The target is a DUF5615 domain-containing protein from Chloroflexota.

Target sequence: MIVVDENLHDQRLMTAIAGWYHGQVVSVTTLRPGSLIKDEAIPALLRKAARPTFVTINTADFWKKVQPHNAYCVVAVALPKERIREVPTFLQRLLRLPGFKTKALRMAKVVRLSPNYIEYYESDRKIQSFLWPG

Starting binder sequence: GEEEERRVRRRLRREARRFVRENREALVRYLRENADLGEAEVEDDLEDMLQGVIQKMVQAGMEAYRRAQQ

Co-folded model of the target and the binder:
Amino acid sequence: MIVVDENLHDQRLMTAIAGWYHGQVVSVTTLRPGSLIKDEAIPALLRKAARPTFVTINTADFWKKVQPHNAYCVVAVALPKERIREVPTFLQRLLRLPGFKTKALRMAKVVRLSPNYIEYYESDRKIQSFLWPG
Amino acid sequence: GEEEERRVRRRLRREARRFVRENREALVRYLRENADLGEAEVEDDLEDMLQGVIQKMVQAGMEAYRRAQQ
């Protein structure tokens, strides 16, 4: 399950992800319909879903802020709003990497994607960093 | 309208769920071979992928319905 943040709730963006991703693609708004969802409440909602990978461009509120948990993965894509159409491509590149290919491998990771490199931390909060392969 | 579209979507979802239930073994075999899961796969990933099939079938059905309304 890929869960997109509210500001990524765009049919074209979600269809682009679904073009290569075999699992479910949903908006975070479907986890709690009819309510405003504060960023602070998102980890609790994700723990109730089926081990989702949550995708956002809001690095400021999620990167280094979210406690890792075995019930979810958080992916913060460090792109400006003008480049949100590239999010599906960055996400696909991530999910092709051996350490991120399956739902189980992604759990308990908080990931930051940028044009040049990937960063992530786990429960020890130590930042791992590497260049995009290829 | 919006109410009619919700009724059509609900029917399409029910039909897609029935199809997946009736064809589960064949769909699981297809997904194992084509989803790049490797030898060590998690049953939880396969279940999510079957829900993904349902979601795609409903989307395709809604697109066909909208074309028929033109």

All structures and outcomes here were computed, not measured in an experiment.

## Trial 1

A35S with D44G ranked level with the starting binder and was not kept. Loop position 35 grazed target H22 either way. In helix 2, glycine gave up D44's salt bridges to target R51 and K103, while binder N34 gained a backbone hydrogen bond to target H22. Either those bridges mattered little or their loss was offset.

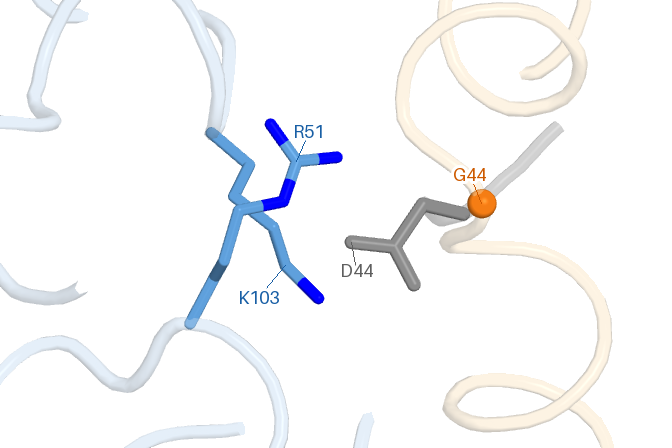
D44G near target R51 and K103, with the old side chain gray, the new one orange and target residues blue. The close-ups each come from a single predicted structure, whose polar contacts are dashed; the description keeps to bonds found in a majority of the models.

## Trial 2

D48W with K56E ranked far lower, and the binder could not be placed reliably. In helix 2, D48 had hydrogen-bonded to the backbone of target M1 and Q24, and K56 to that of target A18 and Y21. A bulky indole and a reversed charge probably suited these polar sites poorly, though either could have been responsible.

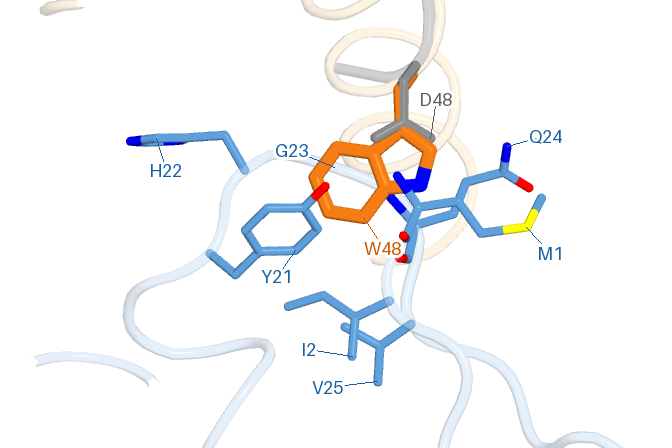
D48W laid onto the earlier pose, near target M1, I2 and Y21 through V25.

## Trial 3

A35K with K56Q underperformed in silico. K35 found no steady partner, and Q56 merely brushed target A18, losing lysine's backbone hydrogen bonds. Binder D36 and D44 also lost salt bridges to target K101 and K103, respectively. New contacts with target H22 and A104 apparently did not compensate.

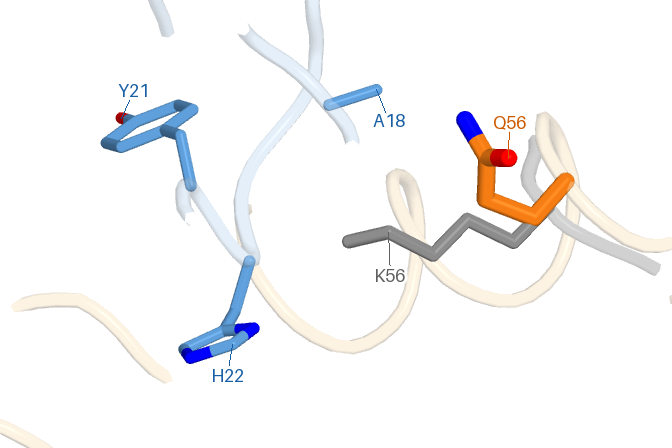
K56Q near target A18, Y21 and H22.

## Trial 4

D48S alone was inferior by the score and left the pose uncertain. Besides its backbone bonds, aspartate had hydrogen-bonded to target Y21 and Q24 and rested against M1 and G23. Serine, shorter and uncharged, probably could not sustain that network.

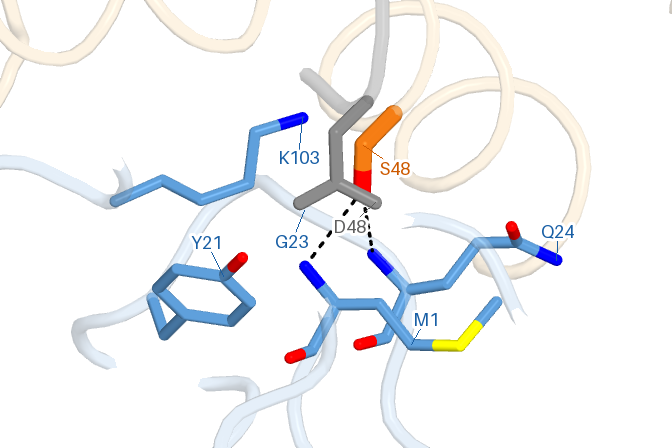
D48S near target M1, Y21, G23, Q24 and K103.

## Trial 5

V8L was predicted to be tolerated, with no real gain, and was set aside. Neither side chain at this helix 1 position made steady contact with the target.

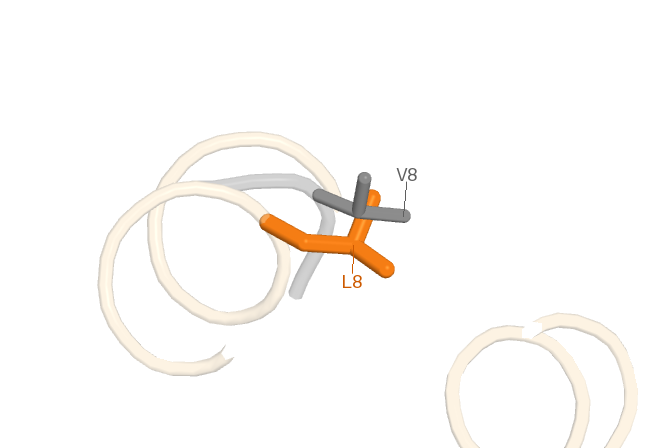
V8L, with no target residue close enough to draw.

## Trial 6

D44L left the ranking essentially unchanged, so the starting binder remained the current lead. Leucine only skimmed target K103, abandoning the salt bridges to it and R51. That suggested the bridges contributed little, as is common where water competes for the charges.

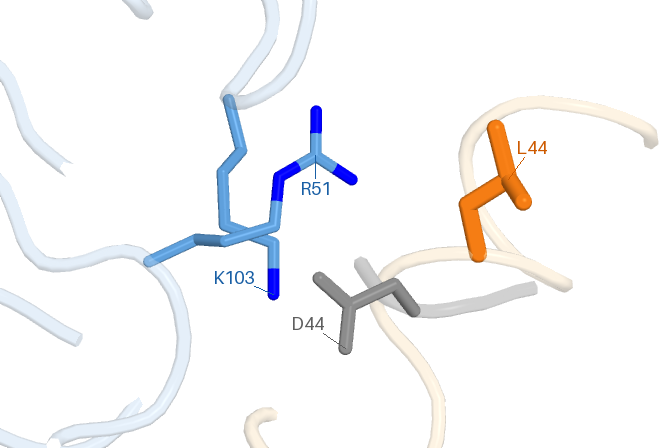
D44L near target R51 and K103.

## Trial 7

Q51A with G52N outperformed the starting binder in silico and became the current lead. In helix 2, alanine kept glutamine's packing against target Q24. Asparagine filled in against target H22, G23 and Q24, which glycine had scarcely reached, and hydrogen-bonded to the backbone of the first two. The pose also shifted: binder D36 and L37 met target W20, N34 bonded to target H22, and the original salt bridges of D36 and D44 broke. Neither mutation could be credited alone.

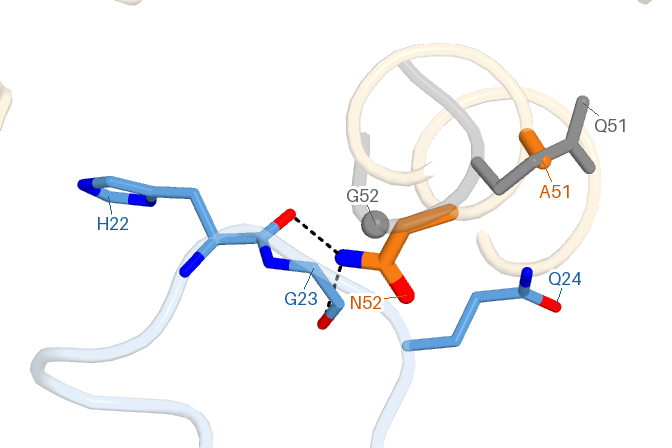
G52N and Q51A near target H22, G23 and Q24.

## Trial 8

L37I with D45K was predicted to be severely damaging and yielded no dependable pose. Loop residue L37 had nestled against target W20, L95 and R96, while D45 in helix 2 had hydrogen-bonded to target Y21 and paired with K103. Facing that lysine with another plausibly caused repulsion, although isoleucine's branching may also have hurt.

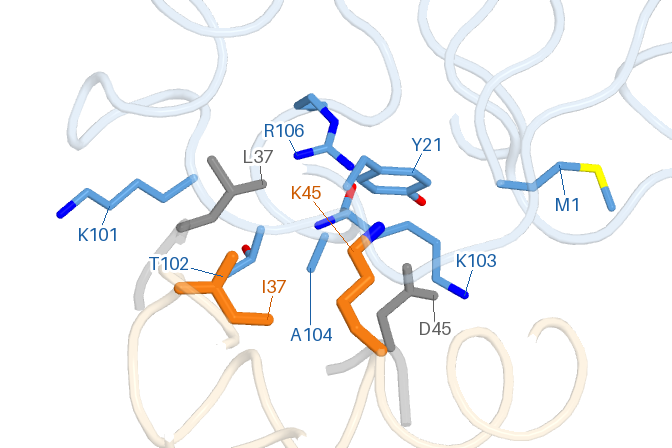
L37I and D45K laid onto the earlier pose, near target M1, Y21, K101 through A104 and R106.

## Trial 9

D45P with A51G ranked far below the current lead, again without a trustworthy pose. Proline removed the carboxylate that had engaged target Y21 and K103, and glycine removed the methyl against target Q24. Both residues also tend to destabilize helices, so helix 2 itself may have suffered.

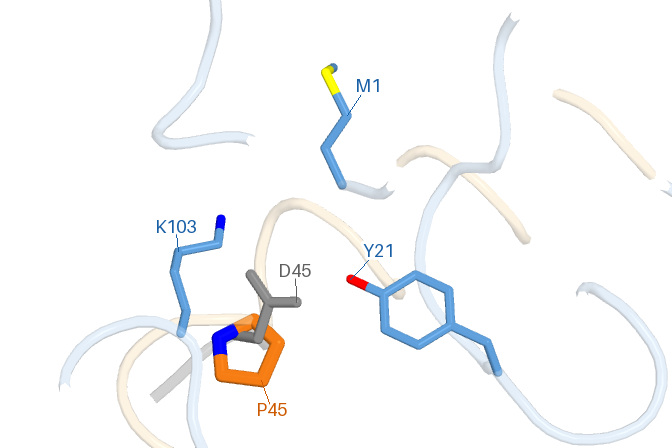
D45P near target M1, Y21 and K103.

## Trial 10

D44E with M49V underperformed badly in silico. Glutamate kept aspartate's hydrogen bonds to the backbone of target K103 and A104, but valine, in helix 2, hardly reached target H22, where methionine had packed. Binder L31 and N34 lost that histidine too, and D36 left target W20. Binder L37 moved onto the histidine, but disruption of its original partners seemed the likelier influence.

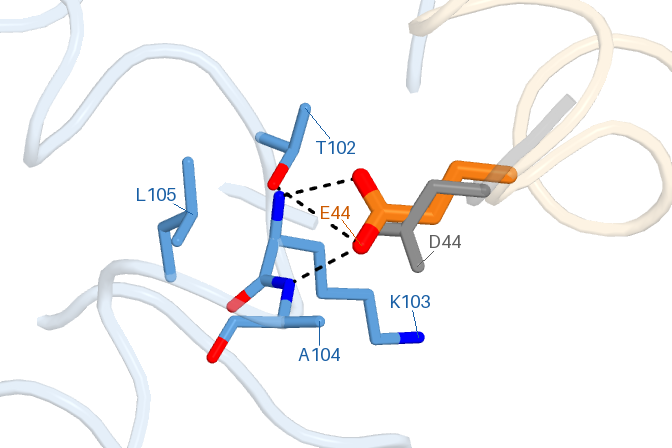
D44E near target T102, K103, A104 and L105.

## Trial 11

D36L with L37F ranked lower. Phenylalanine kept leucine's contacts with target W20, L95 and R96. L36 lay against target W20 and Q92 but could not reproduce aspartate's hydrogen bond to Q92 or salt bridge to R96. The extra hydrophobic bulk in the loop apparently did not repay those losses.

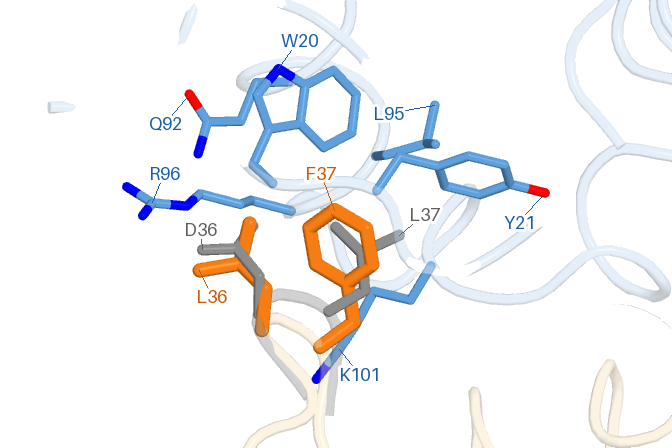
L37F and D36L near target W20, Y21, Q92, L95, R96 and K101.

## Trial 12

L31Y with L37E was markedly inferior by the score. Tyrosine in helix 1 still leaned on target H22, but glutamate left leucine's largely hydrophobic patch and only grazed target K101. Binder D36 lost target W20 and R96, and N34 lost its bond to target H22. The loop's displacement probably outweighed the restored bridge from binder D44 to target R51.

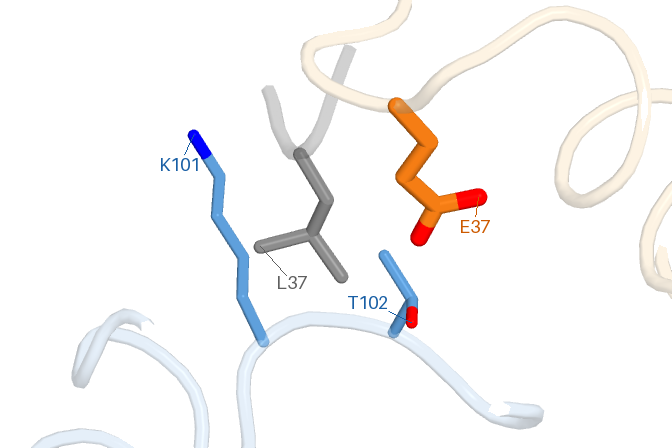
L37E near target K101 and T102, with the old binder laid onto the new pose.

## Trial 13

G38S with N52G was predicted to be advantageous and became the current lead, with A51 retained. Loop residue S38 made no steady target contact, and restoring glycine at 52 surrendered the hydrogen bonds to target H22 and G23. Binder D36 and L37 exchanged target W20 for K101, while D44 regained target R51. Serine may have influenced the loop's shape, but the contacts did not settle the cause; asparagine's bonds were evidently dispensable.

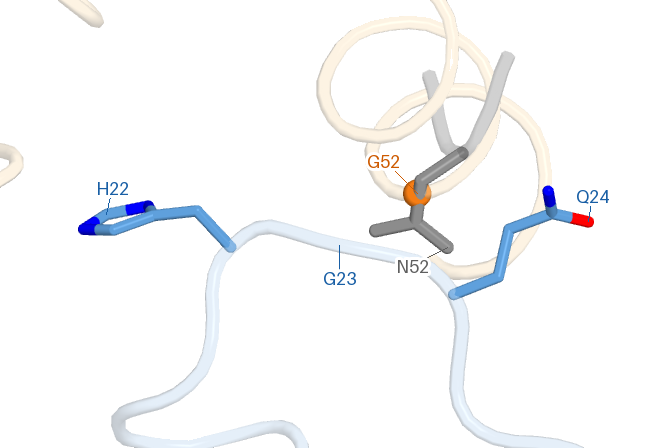
N52G near target H22, G23 and Q24.

## Trial 14

K56Q with Q59S ranked much lower. Glutamine kept a hydrogen bond to the backbone of target A18 but lost the one to Y21, along with the packing on A18. Further along helix 2, serine lost a marginal contact with target Q11. These modest changes only partly explained so large a drop.

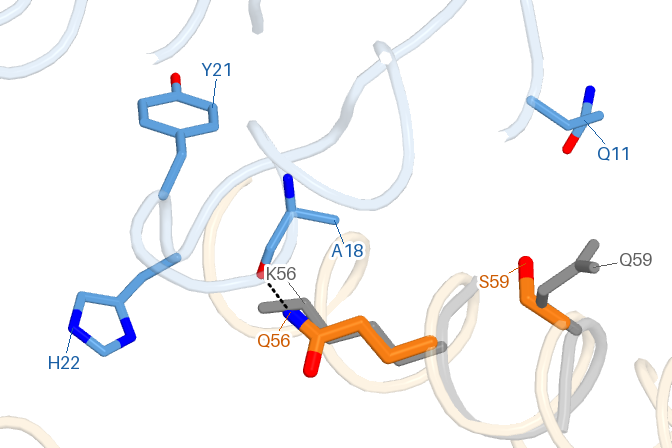
K56Q and Q59S near target Q11, A18, Y21 and H22.

## Trial 15

K56M by itself underperformed the current lead in silico. Methionine barely met target A18, and binder D48 lost its packing against target G23. Methionine approximates lysine's length but lacks its ammonium group, suggesting that donating hydrogen bonds to the carbonyls of target A18 and Y21 was what mattered.

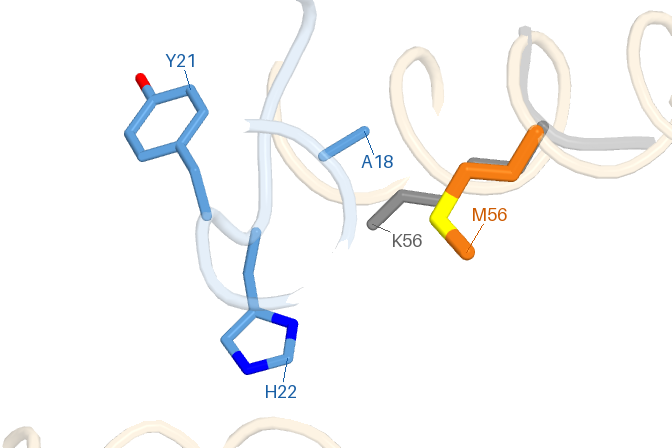
K56M near target A18, Y21 and H22.

## Trial 16

L37D with D44I was predicted to be strongly damaging. Aspartate only brushed target K101, where leucine had packed, and isoleucine lost the bridge to target R51. Binder D36, E41 and K56 also lost contacts with target K101, T102 and A18, respectively. Since leucine had been tolerated at 44, suspicion fell on L37D, though the pose had changed since then.

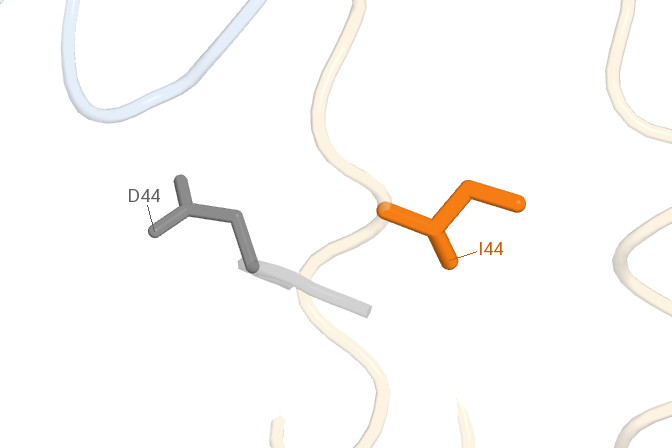
D44I, with the old binder laid onto the new pose and no target residue close enough to draw.

## Trial 17

L31E was far inferior by the score, and no convincing pose emerged. Leucine had supplied a nonpolar surface from helix 1 against target H22. A carboxylate there was probably costly to bury, and may also have disturbed the binder's own packing.

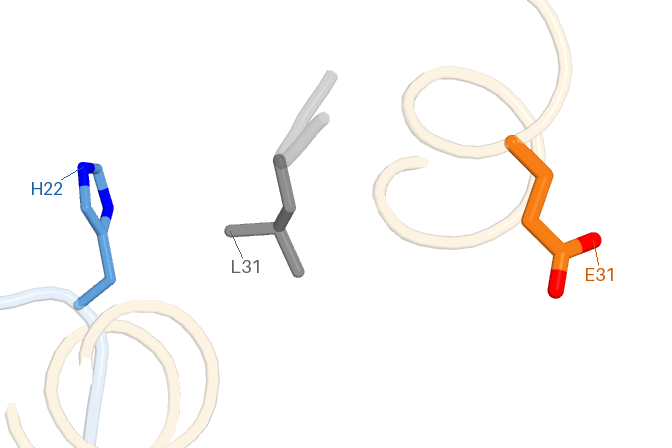
L31E laid onto the earlier pose, near target H22.

## Trial 18

E41D ranked higher and was carried forward as the current lead. Both acids, in helix 2, packed against target T102, so the contacts did not explain the gain. The shorter, less flexible side chain may simply have fitted more easily.

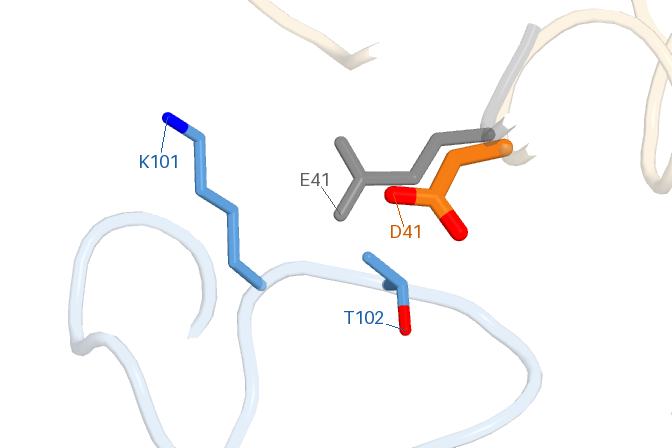
E41D near target K101 and T102.

## Trial 19

L37D with Q55H underperformed heavily in silico, leaving the binder without a reliable placement. L37 had packed against target K101, and Q55 in helix 2 had hydrogen-bonded to the backbone of target V25. Either loss could have mattered, but every acid tried at 37 had accompanied a steep fall, hinting that nonpolar contact suited this site better than charge pairing.

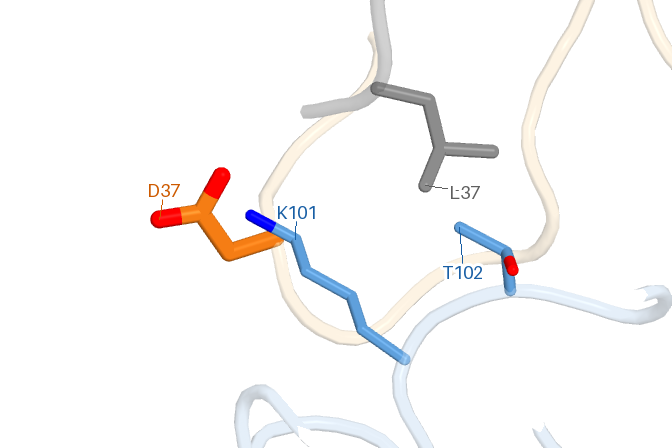
L37D laid onto the earlier pose, near target K101 and T102.

## The final design

The best design was that of trial 18, carrying G38S, E41D and Q51A. It ranked far above the start, with a confidently predicted interface.

Final binder sequence: GEEEERRVRRRLRREARRFVRENREALVRYLRENADLSEADVEDDLEDMLAGVIQKMVQAGMEAYRRAQQ

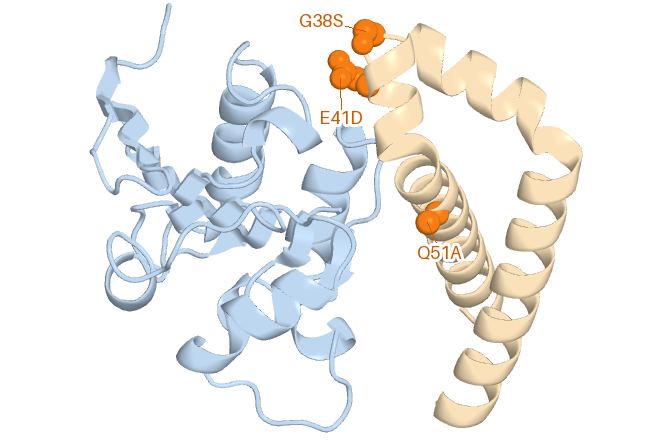
The final complex, with the target pale blue, the binder pale orange and side chains that differ from the start as orange spheres.

The predictions favored a binder whose helix 2 hydrogen-bonded to exposed target backbone: D48 to target M1 and Q24, Q55 to target V25, and K56 to target A18 and Y21. Single mutations supported a carboxylate at 48 and lysine at 56. Around target H22, they favored nonpolar L31 and, less certainly, M49, with N34 adding a backbone bond. Small residues sufficed at binder positions 51 and 52.

Along target K101 to K103, the preferred arrangement combined a hydrophobic L37 with aspartates at 36, 41 and 45. Binder D44 also paired with target R51 and K103, but had been replaceable in the starting design. The predictions argued against acids at 31 or 37, serine or tryptophan at 48, replacing K56, and lysine or proline at 45, although several of those warnings rested on paired mutations.